# Shaping a Minibinder for a MobA-like Protein

Our target is a MobA-like NTP transferase domain-containing protein from Synechococcales. The site combines a loop near its amino terminus with several strands and the residues that flank them.

Here is the target's sequence: MSPLHRDSSPLLSACVLSGGLSRRMGRDKALLPHHSHPTWLEHISALLLQLHLPVQVLTRHREHLQLQQRLPTVKVQLEPPPWRGPLQGMARVLPRDGNFALFTAPVDMPRLQCSDLQEILWAWQDNTDEAVIASDGNRLQPLLGIYPGGPGQHSSMLEVLNCANGCWMDWLEQIPYRSVRLRADRLLNCNRPADLKAVLP

And here is our starting minibinder, 75 residues long: MKINLSEKQIILYIALLANFYGVDLSDEEIVEEFKKLAEKSSLEDAFRKFLKEKLNIPDSLIDVYAEILEKQFKK

Here is the predicted structure of the unmutated complex.
Amino acid sequence: MSPLHRDSSPLLSACVLSGGLSRRMGRDKALLPHHSHPTWLEHISALLLQLHLPVQVLTRHREHLQLQQRLPTVKVQLEPPPWRGPLQGMARVLPRDGNFALFTAPVDMPRLQCSDLQEILWAWQDNTDEAVIASDGNRLQPLLGIYPGGPGQHSSMLEVLNCANGCWMDWLEQIPYRSVRLRADRLLNCNRPADLKAVLP
Amino acid sequence: MKINLSEKQIILYIALLANFYGVDLSDEEIVEEFKKLAEKSSLEDAFRKFLKEKLNIPDSLIDVYAEILEKQFKK
Repeated sequence: MSPLHRDSSPLLSACVLSGGLSRRMGRDKALLPHHSHPTWLEHISALLLQLHLPVQVLTRHREHLQLQQRLPTVKVQLEPPPWRGPLQGMARVLPRDGNFALFTAPVDMPRLQCSDLQEILWAWQDNTDEAVIASDGNRLQPLLGIYPGGPGQHSSMLEVLNCANGCWMDWLEQIPYRSVRLRADRLLNCNRPADLKAVLP
Repeated sequence: MKINLSEKQIILYIALLANFYGVDLSDEEIVEEFKKLAEKSSLEDAFRKFLKEKLNIPDSLIDVYAEILEKQFKK
């Protein structure tokens, strides 16, 4: 029996998922300028740091290592191949220990504010056995949420990854979760050049 | 502000950081090694020494993790 069995809510750490989707516009969206920080990557990392969490960035781009010079407590981890989408990345970072949980966030929501992350945290604290996923009222945003760790959560994810075409949404069907509704304008995924004009300095 | 954290709370946070940095230490190893350090020093000094010696965390980051530890367990 583990001597570290917790008597309270799981301890939380955070991961910025900087892969895949950040390249749809022919640019690395993580390195786009933000009005508050030099880059979108630094913006979301700083927001997570305001929650007093250890923060890591999972990325395949060595350029993102420079973030550690500005935010030395952020750990940038280079994701080794194969790069098979965000669920593969999640499998690398989700804790196997049920004493821990992971707050995930994508890089492509430049309008997020600390209050949005706080709402997710408060919703999760009501029942820490369930994942809590952001919603804009129309769609789930599964890369923005809190996921409990543990062997059951991890094994369900590996089962989905072993299936042809298994994806993050397939994994969600295997785990307990609920959503929290946030303002849609805060969750805007900037995927087109016109979206960039609305958010760039 | 200093909060009197229990030995168990400190060890649990060390386990979080060990997992976070990918250090291969079992729960039993973390408990055993931390208790050895705490026999000879305060819980805070043992925490800092563990992070430095067992997790290879630089001193400047250890200060930050000490502040985070207090906030994670603040009640």

All the structures and outcomes we discuss are computed predictions, and none comes from an experiment.

At the outset, the binder's first helix lies across the target's strands, its second meets the terminal loop, and its fourth reaches target Leu11, His52, Pro72 and Thr73. Each design makes one substitution in the best binder so far, the incumbent, and is judged against it.

## The terminal loop and the rim

We begin with Asp27Trp, in the binder's second helix, and predicted affinity falls. The aspartate hydrogen-bonds to target Ser2 and rests against Pro3 and Leu4, while tryptophan keeps only Leu4. Neighbouring binder residues also lose contacts with this loop. Those losses seem to outweigh any relief from removing a negative charge near target Asp97.

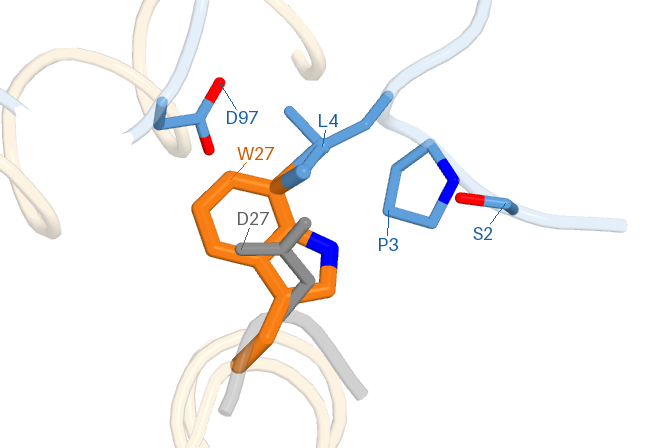
Asp27Trp, with the old side chain in gray, the new one in orange, and target Ser2, Pro3, Leu4 and Asp97 in blue. Throughout, dashed lines are the polar contacts of just the one model drawn; a bond that most other predictions lack is treated as absent in the text.

Asn19Asp, in the first helix, also lowers predicted affinity. Asparagine only grazes target Pro95 and Phe100, and aspartate has no lasting contact at all. A charge may be unwelcome beside these nonpolar side chains.

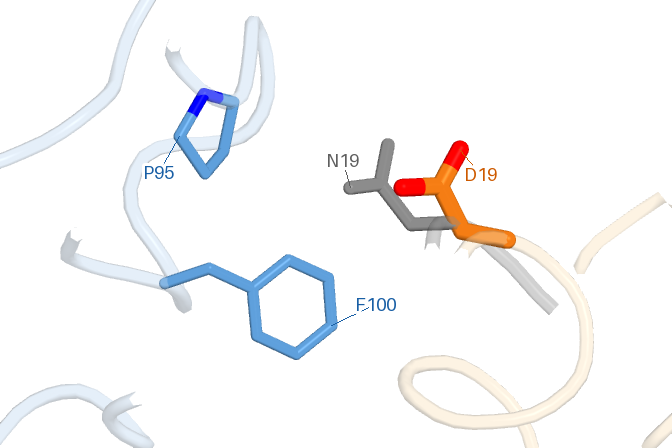
Asn19Asp is shown with target Pro95 and Phe100.

With Lys71His, in the fourth helix, predicted affinity hardly moves. Either side chain leans on target His52, so one apparently serves as well as the other. The starting design remains our incumbent.

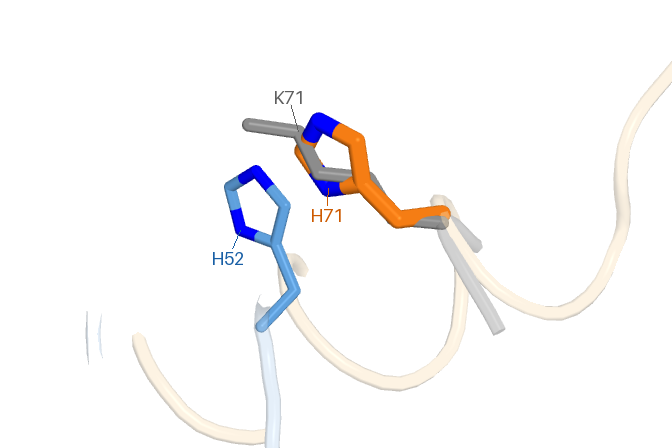
Lys71His is shown with target His52.

## The strands and their border

Back in the first helix, Phe20Ser sends predicted affinity sharply down. The phenylalanine ring covers target Pro54, Val55, Gln56 and Lys75, and the residue's backbone hydrogen-bonds to that lysine. With serine, the binder cannot be placed reliably, so we have no new contacts to read. A small polar group probably cannot replace so broad a nonpolar surface.

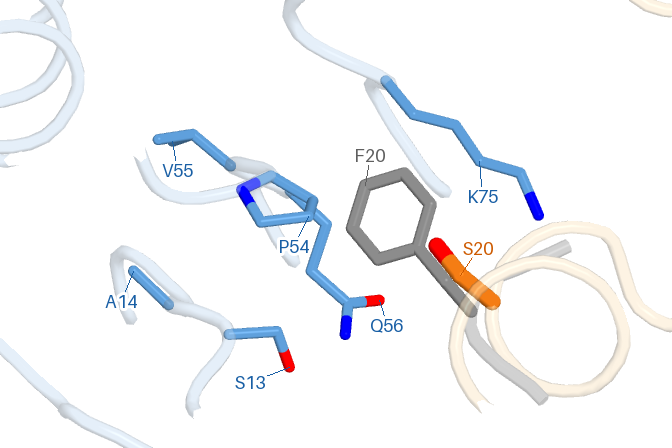
Phe20Ser, with the variant overlaid on the earlier pose, appears among target Ser13, Ala14, Pro54, Val55, Gln56 and Lys75.

At the binder's tail we try Lys75Arg, and predicted affinity rises. The lysine has no stable partner, whereas arginine, with its several donor groups, hydrogen-bonds to the backbone of target Leu51 and His52. Contacts shift elsewhere too: binder Tyr13, Leu16 and Tyr65 gain some, while the losses include binder Lys8's salt bridge to target Asp7. We therefore cannot pin the gain on the tail's new bonds alone. This design becomes the incumbent.

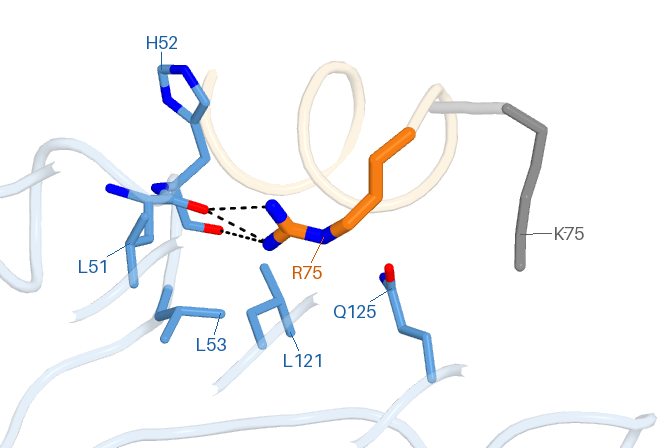
Lys75Arg, with the old binder overlaid on the new pose, appears beside target Leu51, His52, Leu53, Leu121 and Gln125.

## The patch around target Leu11

Now take Leu16Tyr, in the first helix: predicted affinity falls steeply. Tyrosine touches the same target residues as leucine, namely Leu11, Ser13, Pro54 and Phe100, but binder Phe20 loses its contact with Pro54. Perhaps the hydroxyl is hard to accommodate on this mostly nonpolar patch, although the contacts alone do not explain so large a drop.

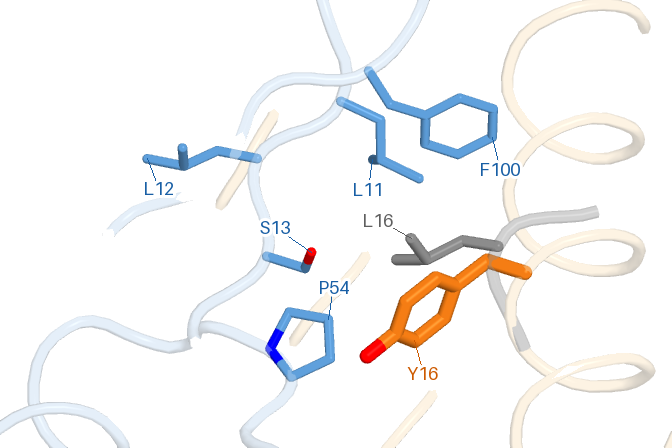
Leu16Tyr is shown among target Leu11, Leu12, Ser13, Pro54 and Phe100.

At the same position, Leu16Phe raises predicted affinity. Phenylalanine keeps all of leucine's partners and adds target Leu12. Nearby, binder Asn19 settles against target Phe100, and binder Phe20 reaches target Ser13 and recovers its backbone hydrogen bond to target Lys75. A few other contacts lapse, but the ring appears to fill this space better. Since tyrosine differs only by its hydroxyl, that group's polarity or added length is the likely trouble in the previous design. We carry Phe16 forward with Arg75.

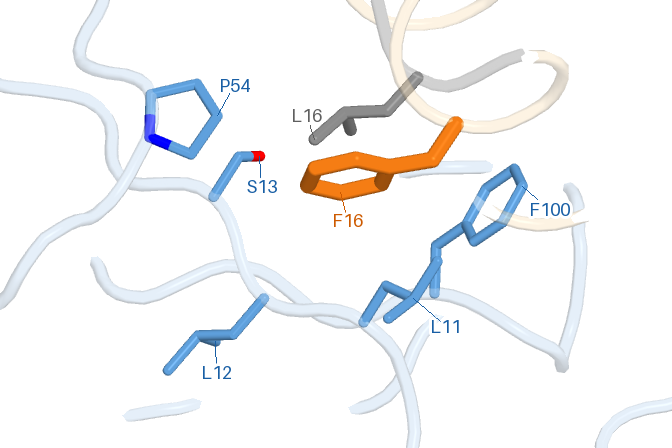
Leu16Phe is shown among target Leu11, Leu12, Ser13, Pro54 and Phe100.

One helical turn away comes Tyr13Gly, and predicted affinity rises again. In the incumbent, this tyrosine merely brushes target Leu11, and so does the glycine that replaces it. Binder Gln72 gains contact with target Leu12, while binder Lys71 loses a hydrogen bond to target His52. Removing a bulky, little-used ring may let the helices settle, but the contacts offer no clear explanation. Gly13 joins the incumbent.

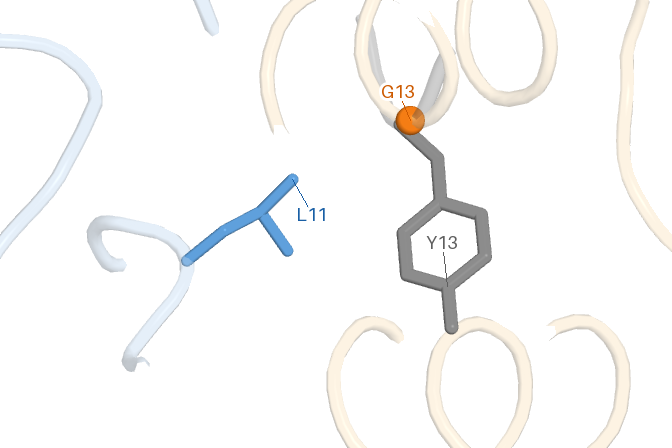
Tyr13Gly is shown with target Leu11.

## The flanks and the binder's tail

Ile11Trp, in the first helix, leaves predicted affinity about level. Both side chains sit against target Leu4. Binder Val31 picks up target Pro3, yet the extra bulk brings no evident benefit, and we keep isoleucine.

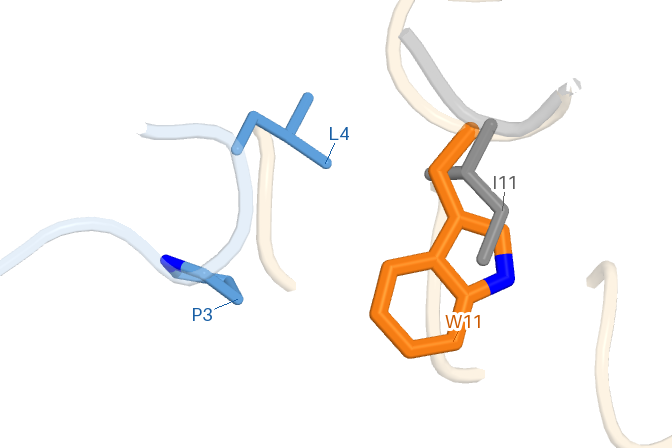
Ile11Trp is shown with target Pro3 and Leu4.

In the fourth helix, Phe73Tyr makes little difference to predicted affinity. Either ring meets target Leu11, which binder Leu69 now touches as well. Notice that a hydroxyl is tolerated here, unlike at binder position 16, possibly because it has more room. Phenylalanine stays.

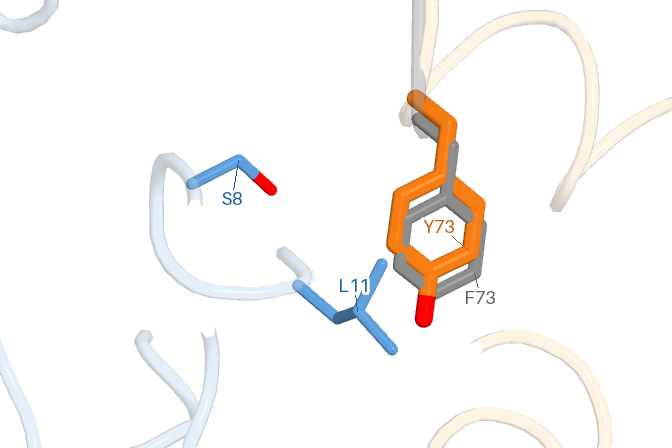
Phe73Tyr is shown with target Ser8 and Leu11.

Next is Glu33Ile, in the second helix, and predicted affinity holds steady. Neither residue has a persistent contact with the target, which probably explains the indifference. The incumbent stands.

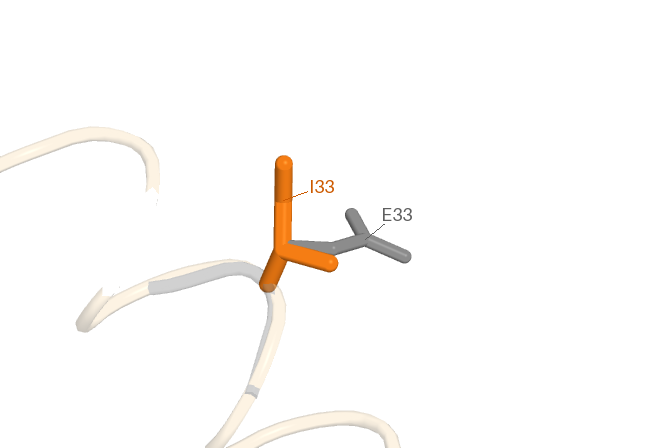
Glu33Ile is shown with no target residue near enough to draw.

Returning to the tail with Arg75Asn, we find predicted affinity essentially unchanged. Asparagine gives up the hydrogen bond to the backbone of target Leu51 and finds no replacement, while binder Ile68 gains contact with target Leu53. So although arginine outperforms lysine in the earlier comparison, its bond looks dispensable in this incumbent, and the contacts do not fully explain the pair of results. We retain arginine.

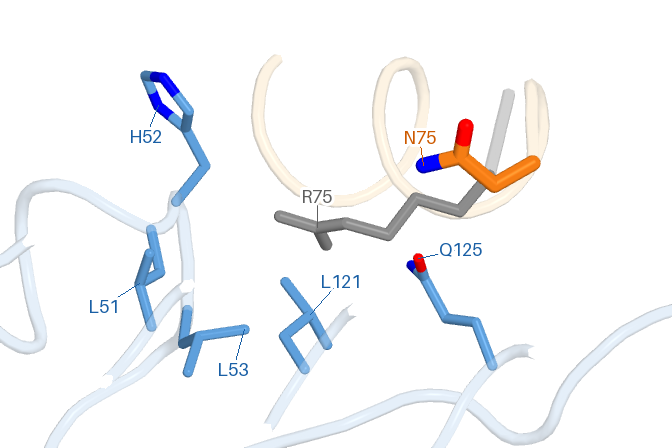
Arg75Asn is shown with target Leu51, His52, Leu53, Leu121 and Gln125.

## Along the binder's first helix

With Phe16Val, predicted affinity falls a long way. Valine still touches target Leu11 and Phe100 but no longer reaches Leu12, Ser13 or Pro54, and binder Phe20 loses its backbone hydrogen bond. New contacts elsewhere evidently fail to compensate. Taken together, the variants suggest a closely fitted space: valine is too short, leucine serviceable, phenylalanine well matched, and tyrosine too long or too polar.

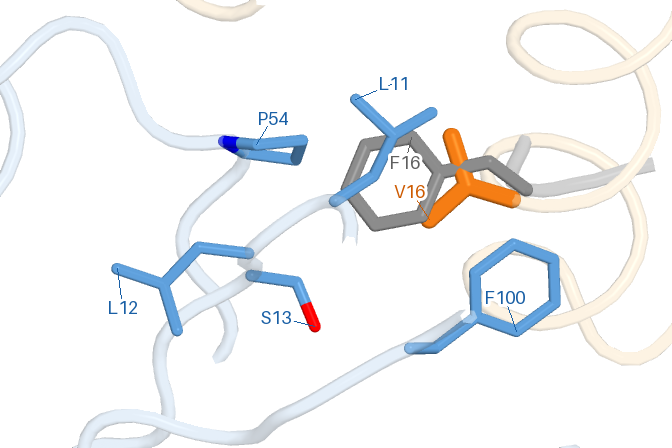
Phe16Val is shown among target Leu11, Leu12, Ser13, Pro54 and Phe100.

Asn19Gln gives much the same predicted affinity as the incumbent. The longer amide keeps target Phe100 and adds Pro95, without earning a place. Both neutral amides seem acceptable, which fits the idea that aspartate's drawback is its charge.

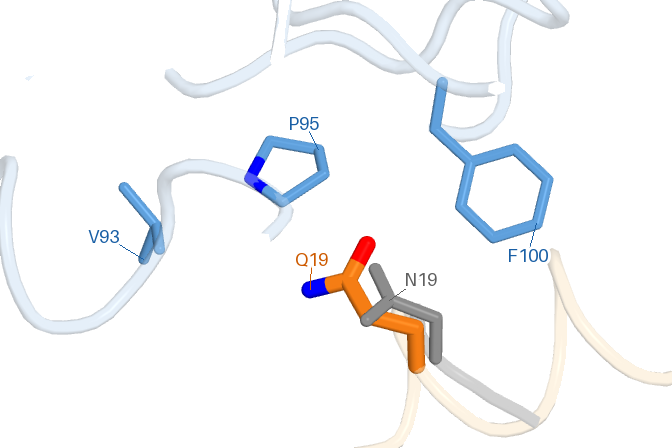
Asn19Gln is shown with target Val93, Pro95 and Phe100.

When we make Lys8Met, predicted affinity stays about where it is. Lysine hydrogen-bonds to the backbone of target His5 and forms a salt bridge with Asp7, whereas methionine holds on to nothing. Such polar contacts may yield little net benefit when water competes for the same groups. The incumbent keeps its lysine.

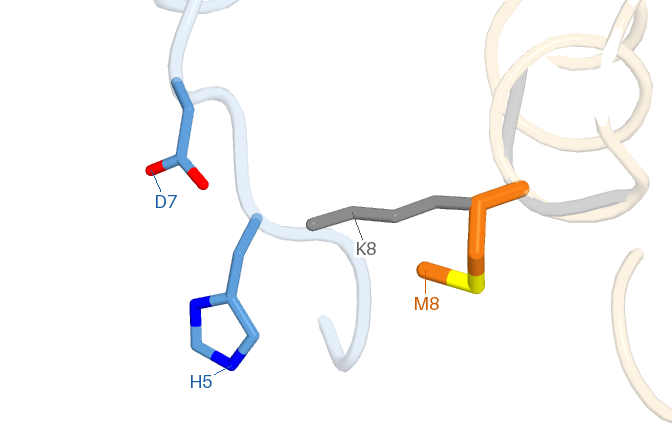
Lys8Met is shown with target His5 and Asp7.

## The interface as a whole

Our best design is Tyr13Gly/Leu16Phe/Lys75Arg. Its predicted affinity is far above that of the start, and its interface is modelled with confidence.

Here is its sequence: MKINLSEKQIILGIAFLANFYGVDLSDEEIVEEFKKLAEKSSLEDAFRKFLKEKLNIPDSLIDVYAEILEKQFKR

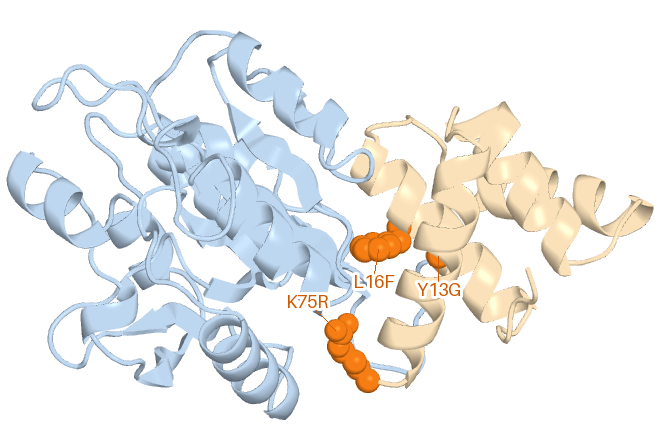
The final complex shows the target in pale blue, the binder in pale orange, and the side chains that differ from the start as orange spheres.

So what does this target want? Above all, the predictions favor phenylalanines at binder positions 16 and 20, spread across the strands from target Leu11 and Phe100 to Pro54 and Lys75. Around them, they prefer aspartate to tryptophan at binder position 27, a neutral amide at 19, and glycine to tyrosine at 13, at least alongside Phe16. At the tail they favor arginine over lysine, though asparagine does about as well as arginine.

Binder positions 8, 11, 33, 71 and 73 each tolerate the one alternative tried. What the predictions advise against is a negative charge at 19, a bulky ring at 27 and, most strongly, serine at 20 or either valine or tyrosine at 16.